# Fitting a minibinder to Deferribacter acylphosphatase

The surface this binder covers on Deferribacter acylphosphatase is formed by a helix and the strands beside it. Hydrophobic side chains from both make up a patch bordered by charged and polar groups. Every structure and outcome described here comes from computation, not measurement.

Target sequence: MYKRLHAVVFGKVQGVGYRAFIYDKALSLGLKGFVKNLPDGTVEIEAEGDEIYLFQLLDKAKKGTPLTNVTNVDFKIYDDLKGYTTFKIAY

Starting binder, 92 residues: SEEELKRELKEIKELKKEAEKIEKEVKEILIALGNYKELKELKKNFKEMMKMAKSFPPKQAVKILEWFVKYLKEAREKFQKKLDKGEGGENQ

A model of the two together, with the target as the first chain:
């Protein structure tokens, strides 16, 4: 089922290569959307695609990389699509 | 609350048990269909979803597992219908 994932990632996640990591995983999963640093130190992810791949991206987002420390991920799955055609690092 | 946490952990255990049961049923259907590509994907997705449920806080783990049980039920129905149509191939 084609859905939209919205997630906010907490922890040591800015300035440590986290957005590039998410970008690479989202591309490998064929997902469209963005990953963005927020002013409060969190990272916002929005992704559209097949639900199973959305959950796979969410798993990677929770695990992070050795340079990151993800403490929490708030997420929600939506039925309405915004219609992203690419996945990008947003600013 | 501690009571809310205990309830969520119990739900996780029950949902994992249900997912395991349904996944076994879907595997048997896929083997009967000879759909080994989908069987491989089912095994991979099941392992990944079980691992994911361990890495999230209980409340979110419940949501993940509820979705996955629904996903498995839908797969079971879909592939069972394909199997039934194959057995009904004598429909002239």
């Amino acid at each position: 089922m084609y859905k939209r994932l919205h997630a906010v990632v907490f922890g040591k996640v800015q300035g440590v290569g986290y957005r590039a990591f998410i970008y690479d995983k989202a591309l490998s999963l064929g997902l469209k959307g963005f990953v963005k640093n927020l002013p409060d130190g969190t990272v916002e992810i929005e992704a559209e695609g097949d639900e199973i791949y959305l959950f796979q991206l969410l798993d990677k987002a929770k695990k992070g990389t050795p340079l990151t420390n993800v403490t929490n991920v708030d997420f929600k799955i939506y039925d309405d699509l915004k219609g992203y055609t690419t996945f990008k690092i947003a600013y | 609350s501690e009571e809310e946490l205990k309830r969520e952990l119990k739900e996780i255990k029950e949902l994992k048990k249900e997912a395991e049961k349904i996944e076994k049923e879907v595997k048997e259907i896929l083997i009967a269909l000879g759909n080994y590509k989908e069987l491989k994907e089912l095994k991979k997705n099941f392992k990944e979803m079980m691992k994911m449920a361990k890495s999230f806080p209980p409340k979110q783990a419940v949501k993940i597992l509820e979705w996955f049980v629904k996903y498995l039920k839908e797969a079971r129905e879909k592939f069972q219908k394909k199997l039934d149509k194959g057995e009904g191939g004598e429909n002239q």

The binder meets the target with its second and third helices and the loop between them. Each design adds mutations to the template, meaning the best design so far, and is compared with it. Mutations always refer to binder positions.

## Design 1: F56L + Q60R

The binder's loop residue Phe56 rests against target Leu58, Lys62 and Phe75. Its Gln60, in helix 3, touches target Phe75 and hydrogen-bonds to the backbone of target Val73. What happens when they become leucine and arginine?

Result: The pair is predicted to diminish binding, so the starting design remains the template. The variant cannot be placed reliably on the target, and either the lost ring or the longer, charged side chain could be responsible.

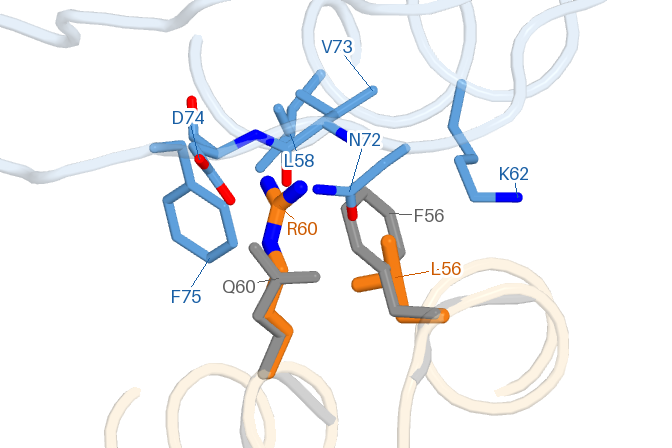
F56L + Q60R laid onto the template's pose near target Leu58, Lys62, Val73 and Phe75, with old side chains gray, new ones orange and target residues blue. These views use one predicted model apiece and draw its polar contacts as dashes; only those that persist from model to model count as bonds in the text.

## Design 2: E48K + F56M

In helix 2, binder Glu48 hydrogen-bonds to target Gln56. How does reversing its charge play out if a flexible methionine also takes the place of binder Phe56 against target Leu58, Lys62 and Phe75?

Result: This design scores below the template, and its position on the target is uncertain. Methionine is hydrophobic but may not reproduce a flat ring's fit, though the charge reversal could also contribute.

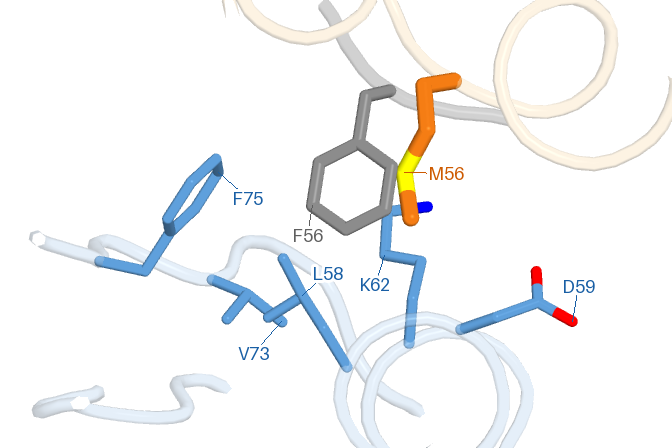
F56M beside target Leu58, Lys62 and Phe75.

## Design 3: N45D + F56V

Binder Asn45, in helix 2, lies against target Ile52. What follows from making it an aspartate while shrinking binder Phe56, next to target Leu58, Lys62 and Phe75, to valine?

Result: The mutations are expected to hurt. No dependable arrangement emerges, but chemistry suggests possible costs: a charge beside a hydrophobic side chain, and a valine too short to fill the ring's space.

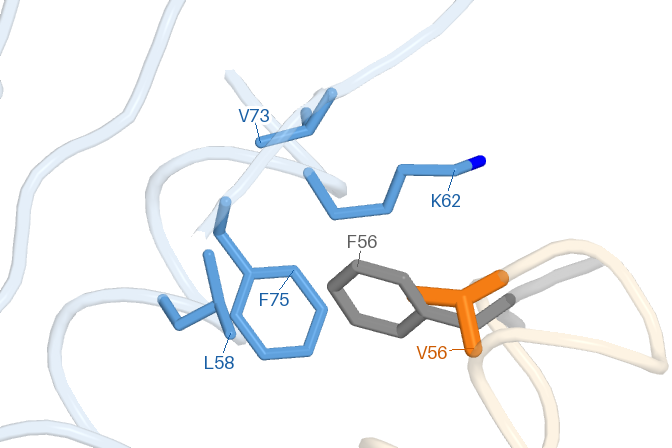
F56V laid onto the template's pose, with target Leu58, Lys62, Val73 and Phe75.

## Design 4: F56V + P57K

Valine again replaces binder Phe56 at target Leu58, Lys62 and Phe75. Its loop neighbour Pro57, which only grazes target Asn72, becomes lysine. How does the altered loop fare?

Result: It scores below the template, with no trustworthy picture of its contacts. F56V is shared with the previous design, which casts suspicion on it without isolating it.

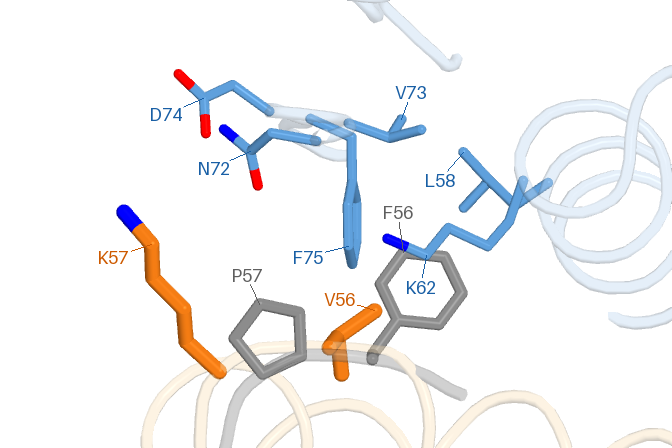
F56V + P57K near target Leu58, Lys62, Asn72 and Phe75.

## Design 5: M52Y + W67Y

Binder Met52, in helix 2, leans on target Phe55 and Asp59. Binder Trp67, in helix 3, covers target Glu51, Ile52 and Phe55 and hydrogen-bonds to that glutamate. What does tyrosine do in both places?

Result: The tyrosines are predicted to diminish binding, and their contacts are unresolved. A rigid ring may crowd methionine's space, while tyrosine offers less surface than tryptophan and holds its hydrogen-bond donor elsewhere.

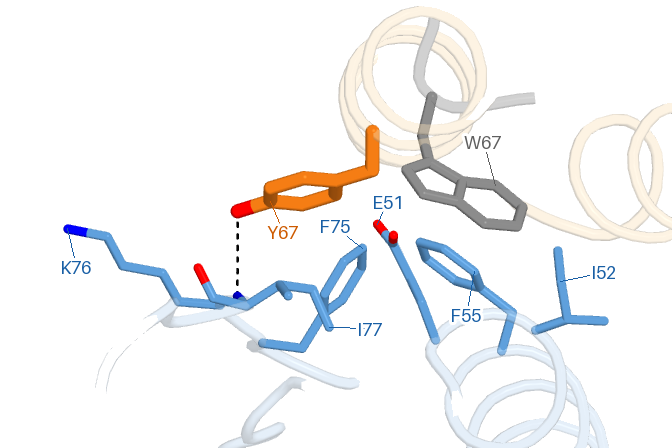
W67Y with target Glu51, Ile52, Phe55 and Ile77.

## Design 6: F56V + W67F

Valine takes over from binder Phe56 beside target Leu58, Lys62 and Phe75, and phenylalanine from binder Trp67 beside target Glu51, Ile52 and Phe55. How do these smaller hydrophobic residues compare?

Result: The design scores below the template and has no clear placement. Both mutations remove packing surface, and phenylalanine cannot donate a hydrogen bond to target Glu51, so either may matter.

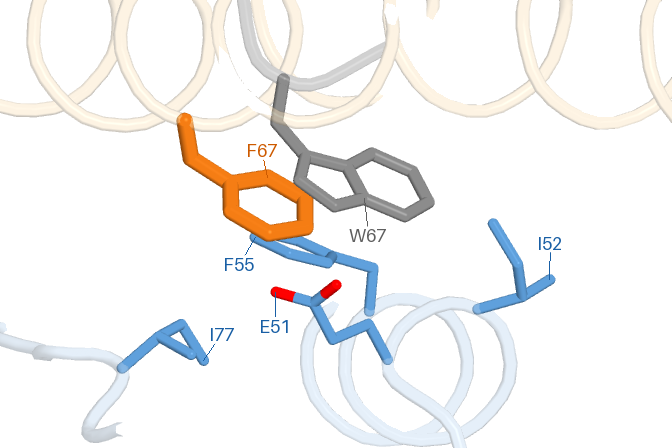
W67F next to target Glu51, Ile52, Phe55 and Ile77.

## Design 7: Q60N + I64V

In binder helix 3, Gln60 and Ile64 both touch target Phe75, and the glutamine also hydrogen-bonds to the backbone of target Val73. What if each keeps its chemistry but becomes a carbon shorter?

Result: The trimming is expected to hurt, and the starting design is still the template. Reach may matter here, although the modelled complex is too uncertain to show it.

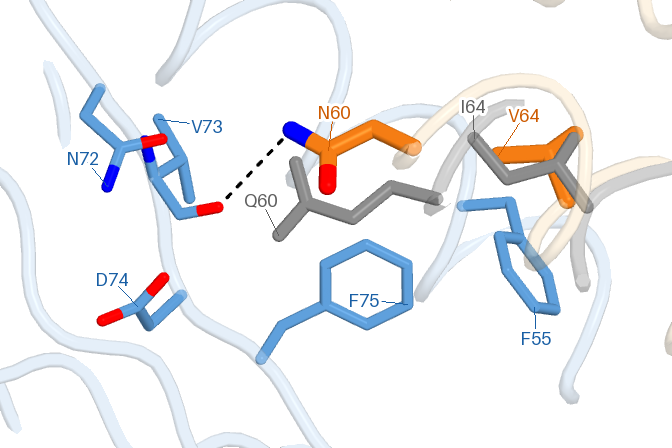
Q60N + I64V near target Phe55, Val73 and Phe75.

## Design 8: M49V + K63Q

Binder Met49, in helix 2, sits against target Ile52 and Phe55, while binder Lys63, in helix 3, has no lasting contact with the target. What comes of a compact valine and a neutral glutamine?

Result: This pair is predicted to boost binding greatly, and both mutations enter the template. Binder Val49 still touches target Phe55, and binder Gln63 lies against target Phe75 and hydrogen-bonds to its backbone.

Other contacts shift too. Binder Trp67 moves its packing from target Glu51 and Ile52 to Leu54 and Ile77, and binder Gln60 trades its bond to target Val73 for one to Asn72. An amide suits a strand's exposed backbone, and valine may let the helices settle differently, but their contributions cannot be separated.

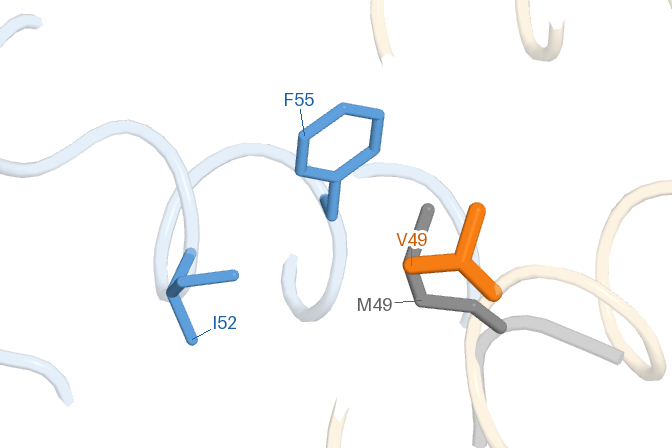
M49V beside target Ile52 and Phe55.

## Design 9: F56D + W67I

Binder Phe56 now meets target Leu58, Lys62 and Val73. Binder Trp67 spans target Leu54, Phe55 and Ile77, still hydrogen-bonded to target Glu51. How do aspartate and isoleucine serve in their places?

Result: The design scores far below the template and finds no convincing fit. Aspartate probably suits the hydrophobic neighbours poorly despite the nearby lysine, and isoleucine has neither tryptophan's breadth nor its donor.

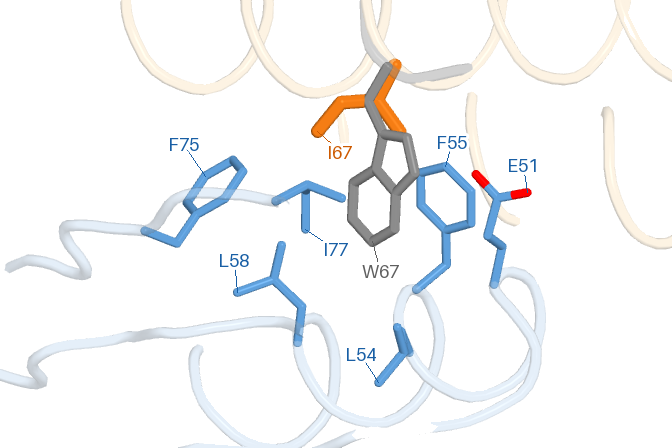
W67I laid onto the template's pose among target Glu51, Leu54, Phe55 and Ile77.

## Design 10: F56L + I64L

Binder Ile64 contacts target Phe75, and binder Phe56 contacts target Leu58, Lys62 and Val73. What is the effect of leucine at both positions?

Result: The leucines are expected to hurt badly, and the binder's placement becomes doubtful. Both sites stay hydrophobic, which suggests that shape matters at one or both.

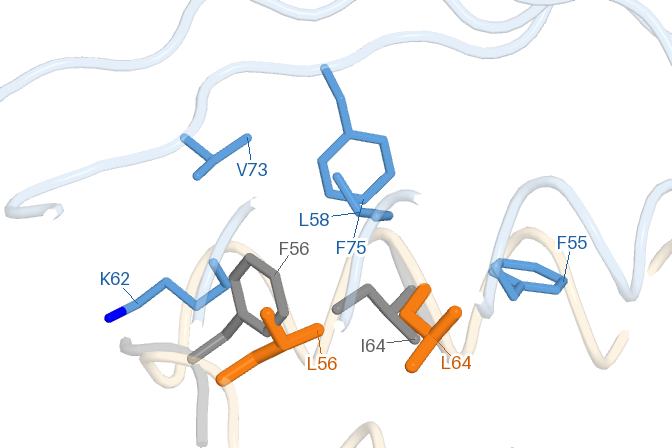
F56L + I64L with target Leu58, Lys62, Val73 and Phe75.

## Design 11: P57K + A75L

Neither Pro57 in the binder's loop nor Ala75 in its third helix keeps a steady hold on the target in this template. What happens when they become lysine and leucine?

Result: The design scores above the template and replaces it. Binder Lys57 just brushes target Thr71 and Asn72, and binder Leu75 makes no regular contact. Binder Gln60 regains its bond to the backbone of target Val73 but stops resting on target Phe75. These small shifts do not clearly explain the gain. P57K also appears in design 4, so the loss there may owe more to F56V.

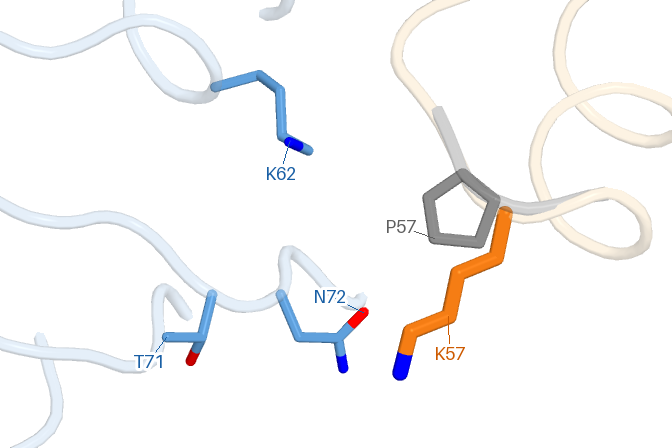
P57K near target Lys62, Thr71 and Asn72.

## Design 12: Y71K + E74F

Farther along helix 3, binder Tyr71 lies over target Glu51, Ile52 and Phe55. Binder Glu74 touches target Met1 and forms a salt bridge with target Lys3, though it sits near the like charge of target Glu51. What if lysine replaces the ring and phenylalanine the acid?

Result: The exchange is predicted to diminish binding sharply. Neither new residue engages the target, and losses elsewhere include the bond from binder Gln63 to the backbone of target Phe75. Giving up aromatic packing and a salt bridge together probably outweighs any relief from repulsion.

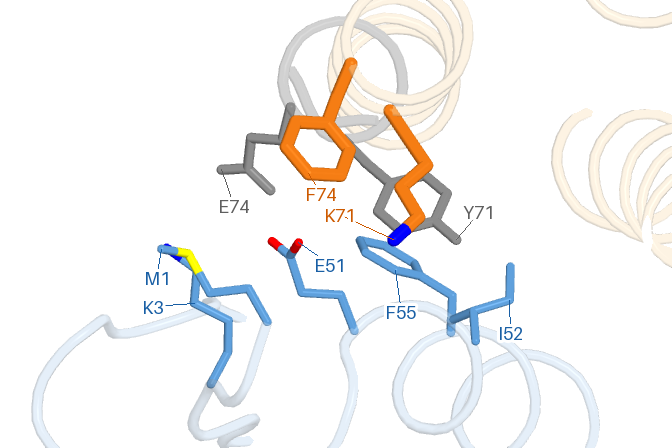
Y71K + E74F with target Met1, Lys3, Glu51, Ile52 and Phe55.

## Design 13: S55N + I64N

Binder Ser55, ending helix 2, hydrogen-bonds through its backbone to target Lys62, and binder Ile64 rests on target Phe75. How does asparagine do at each site?

Result: This design falls far below the template, with no reliable geometry. A backbone bond need not depend on the side chain, so the likelier cost is a polar amide facing target Phe75.

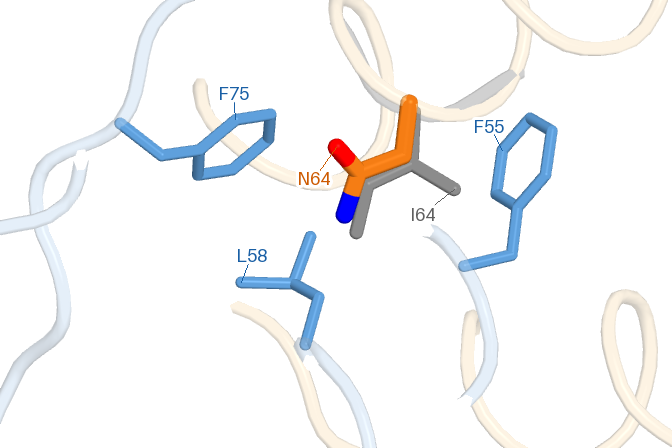
I64N laid onto the template's pose beside target Phe55, Leu58 and Phe75.

## Design 14: E48L + K57R

Binder Glu48 now only skims target Gln56, and binder Lys57 is similarly light on target Thr71 and Asn72. What do leucine and arginine make of these positions?

Result: They are expected to help, and both are carried forward. Binder Leu48 nestles against target Gln56 and Asp59, while binder Arg57 lies along target Asn72 and hydrogen-bonds to the backbone of target Thr71. Among other shifts, binder Ile64 reaches target Leu58, and binder Gln60 returns to target Phe75, giving up its bonds to target Asn72 and Val73.

Firmer contacts at both mutated sites plausibly explain the gain, as might removing an acid from the vicinity of target Asp59.

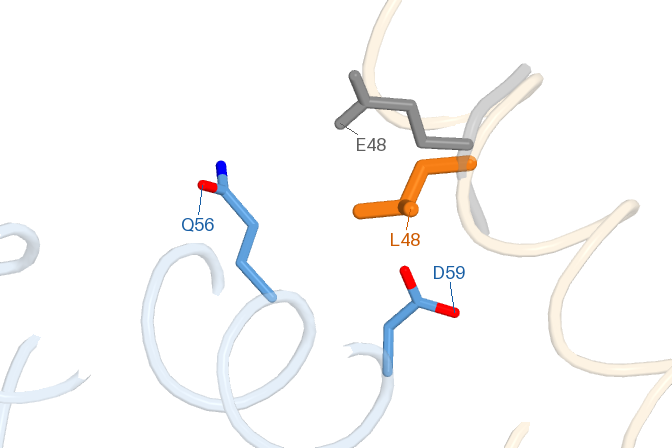
E48L beside target Gln56 and Asp59.

## Design 15: F56Y + E74I

Tyrosine adds a hydroxyl to binder Phe56, which sits among target Leu58, Lys62 and Val73. Isoleucine removes the charge of binder Glu74, paired with target Lys3 and close to target Glu51. Where does the balance fall?

Result: The pair is predicted to diminish binding greatly. Binder Tyr56 stays engaged and even hydrogen-bonds to the backbone of target Leu58, but binder Ile64 loses touch with that leucine and binder Ile74 finds no partner. The lost salt bridge, shared with design 12, is a plausible cause, though the hydroxyl may also disturb packing.

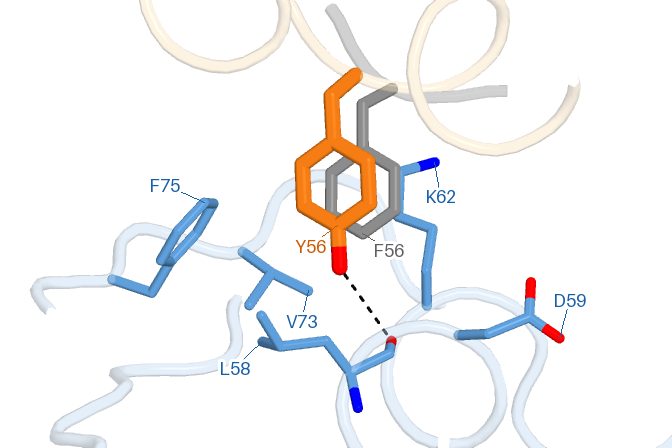
F56Y among target Leu58, Lys62, Val73 and Phe75.

## Design 16: K51R + G88S

Binder Lys51, in helix 2, and binder Gly88, in the tail, have no persistent target contacts. What do arginine and serine change?

Result: The design scores about level with the template, which is kept. Binder Arg51 approaches the like charge of target Lys63 at no evident net cost, and binder Ser88 stays out of the interface.

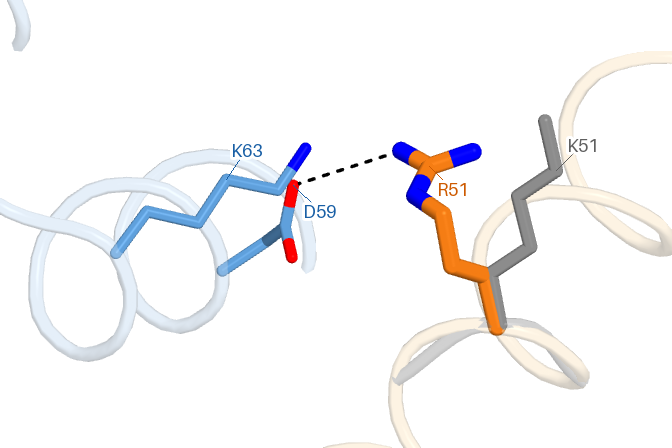
K51R near target Asp59 and Lys63.

## Design 17: K51R + E90D

K51R now comes with a shorter acid in place of Glu90 in the binder's tail. Neither original residue steadily touches the target. How does this combination compare?

Result: Predicted binding is essentially unchanged, and the template stays. Binder Ile64 slips off target Leu58, but both mutations preserve charge and neither engages the target, which probably explains the indifference.

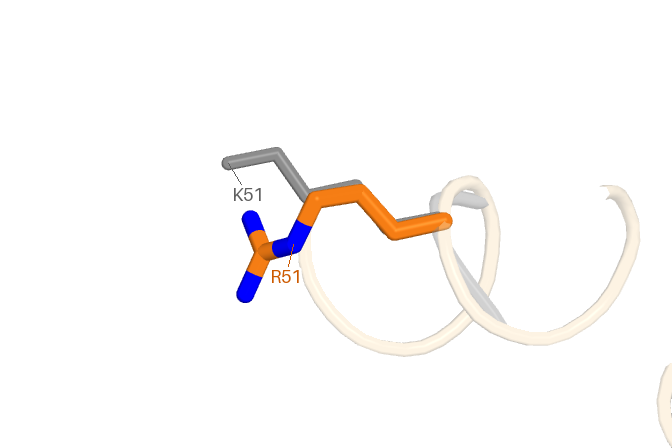
K51R, with no target residue close enough to be drawn.

## Design 18: Q60W + Q63M

Binder Gln60 and Gln63 both touch target Phe75. The former now hydrogen-bonds to target Asp74, the latter to the backbone of target Phe75. What if more hydrophobic residues replace them?

Result: The mutations are expected to hurt considerably. Binder Trp60 keeps the bond to target Asp74 and both new residues touch target Phe75, but methionine cannot make glutamine's bond to the backbone. That loss is a likely cause, with tryptophan's bulk another possibility. Binder Ile64 also leaves target Leu58, although design 17 tolerates that.

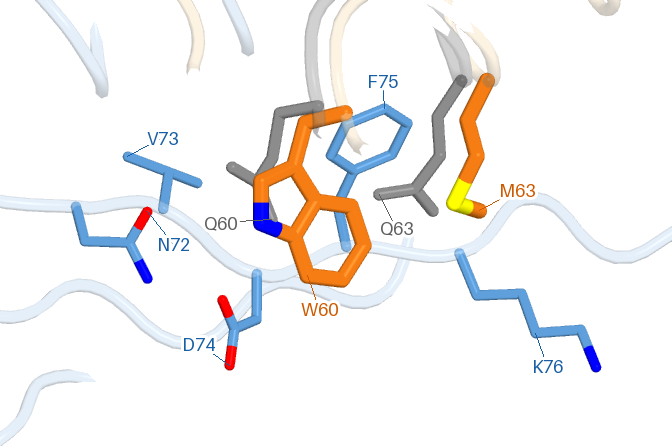
Q60W + Q63M along target Asn72, Val73, Asp74, Phe75 and Lys76.

## Design 19: M52W + Q63M

Binder Met52 fits against target Phe55, Leu58 and Asp59. What happens with tryptophan there, while methionine again replaces binder Gln63, the partner of target Phe75's backbone?

Result: This design scores far below the template, and its contacts cannot be assigned with confidence. The lost amide may again matter, and tryptophan, like tyrosine in design 5, may be too bulky for binder position 52.

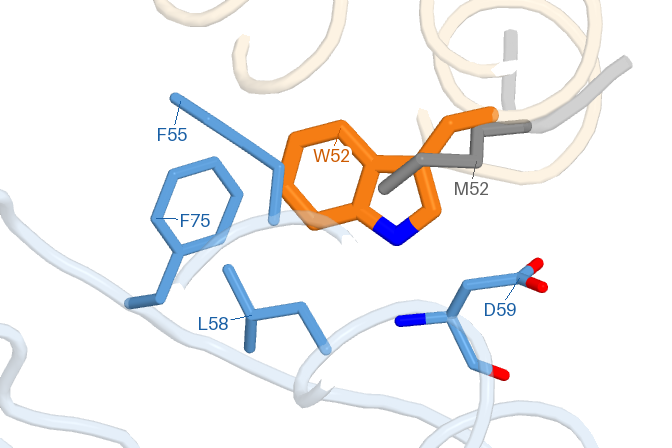
M52W beside target Phe55, Leu58, Asp59 and Phe75.

## What this target wants from a binder

The best overall is design 14, which carries E48L + M49V + P57R + K63Q + A75L. It scores far above the starting design, and its interface is predicted with confidence.

Final sequence: SEEELKRELKEIKELKKEAEKIEKEVKEILIALGNYKELKELKKNFKLVMKMAKSFRPKQAVQILEWFVKYLKELREKFQKKLDKGEGGENQ

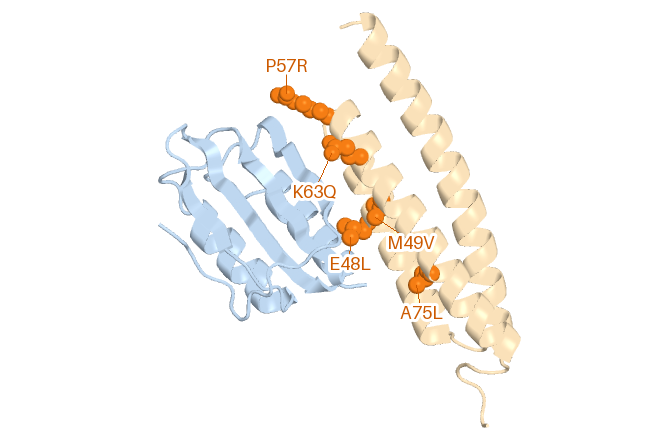
The whole final complex, with the target pale blue, the binder pale orange and side chains that differ from the start as orange spheres.

Because the mutations come in pairs, preferences at single positions are inferences. At the centre, the predictions favor closely fitted hydrophobic side chains over target Phe55, Leu58 and Phe75. The binder supplies a compact Val49, a flexible Met52, a branched Ile64 and the rings of Phe56, Trp67 and Phe68. Its Trp67 also donates a hydrogen bond to target Glu51, and its Tyr71 extends the cover to target Ile52.

Along the target's strands, they favor polar side chains with enough reach: binder Gln63 for the backbone of target Phe75, binder Arg57 for the backbone of target Thr71, binder Gln60 for target Asp74, and binder Glu74 for target Lys3. Beside target Gln56 and Asp59, they lean toward leucine at binder position 48.

In the combinations tried, the predictions disfavor replacing the binder's Phe56, Ile64 or Trp67, even with similar residues. They also weigh against a ring at binder position 52, methionine at 63, lysine at 71 and a hydrophobic residue in place of the acid at 74.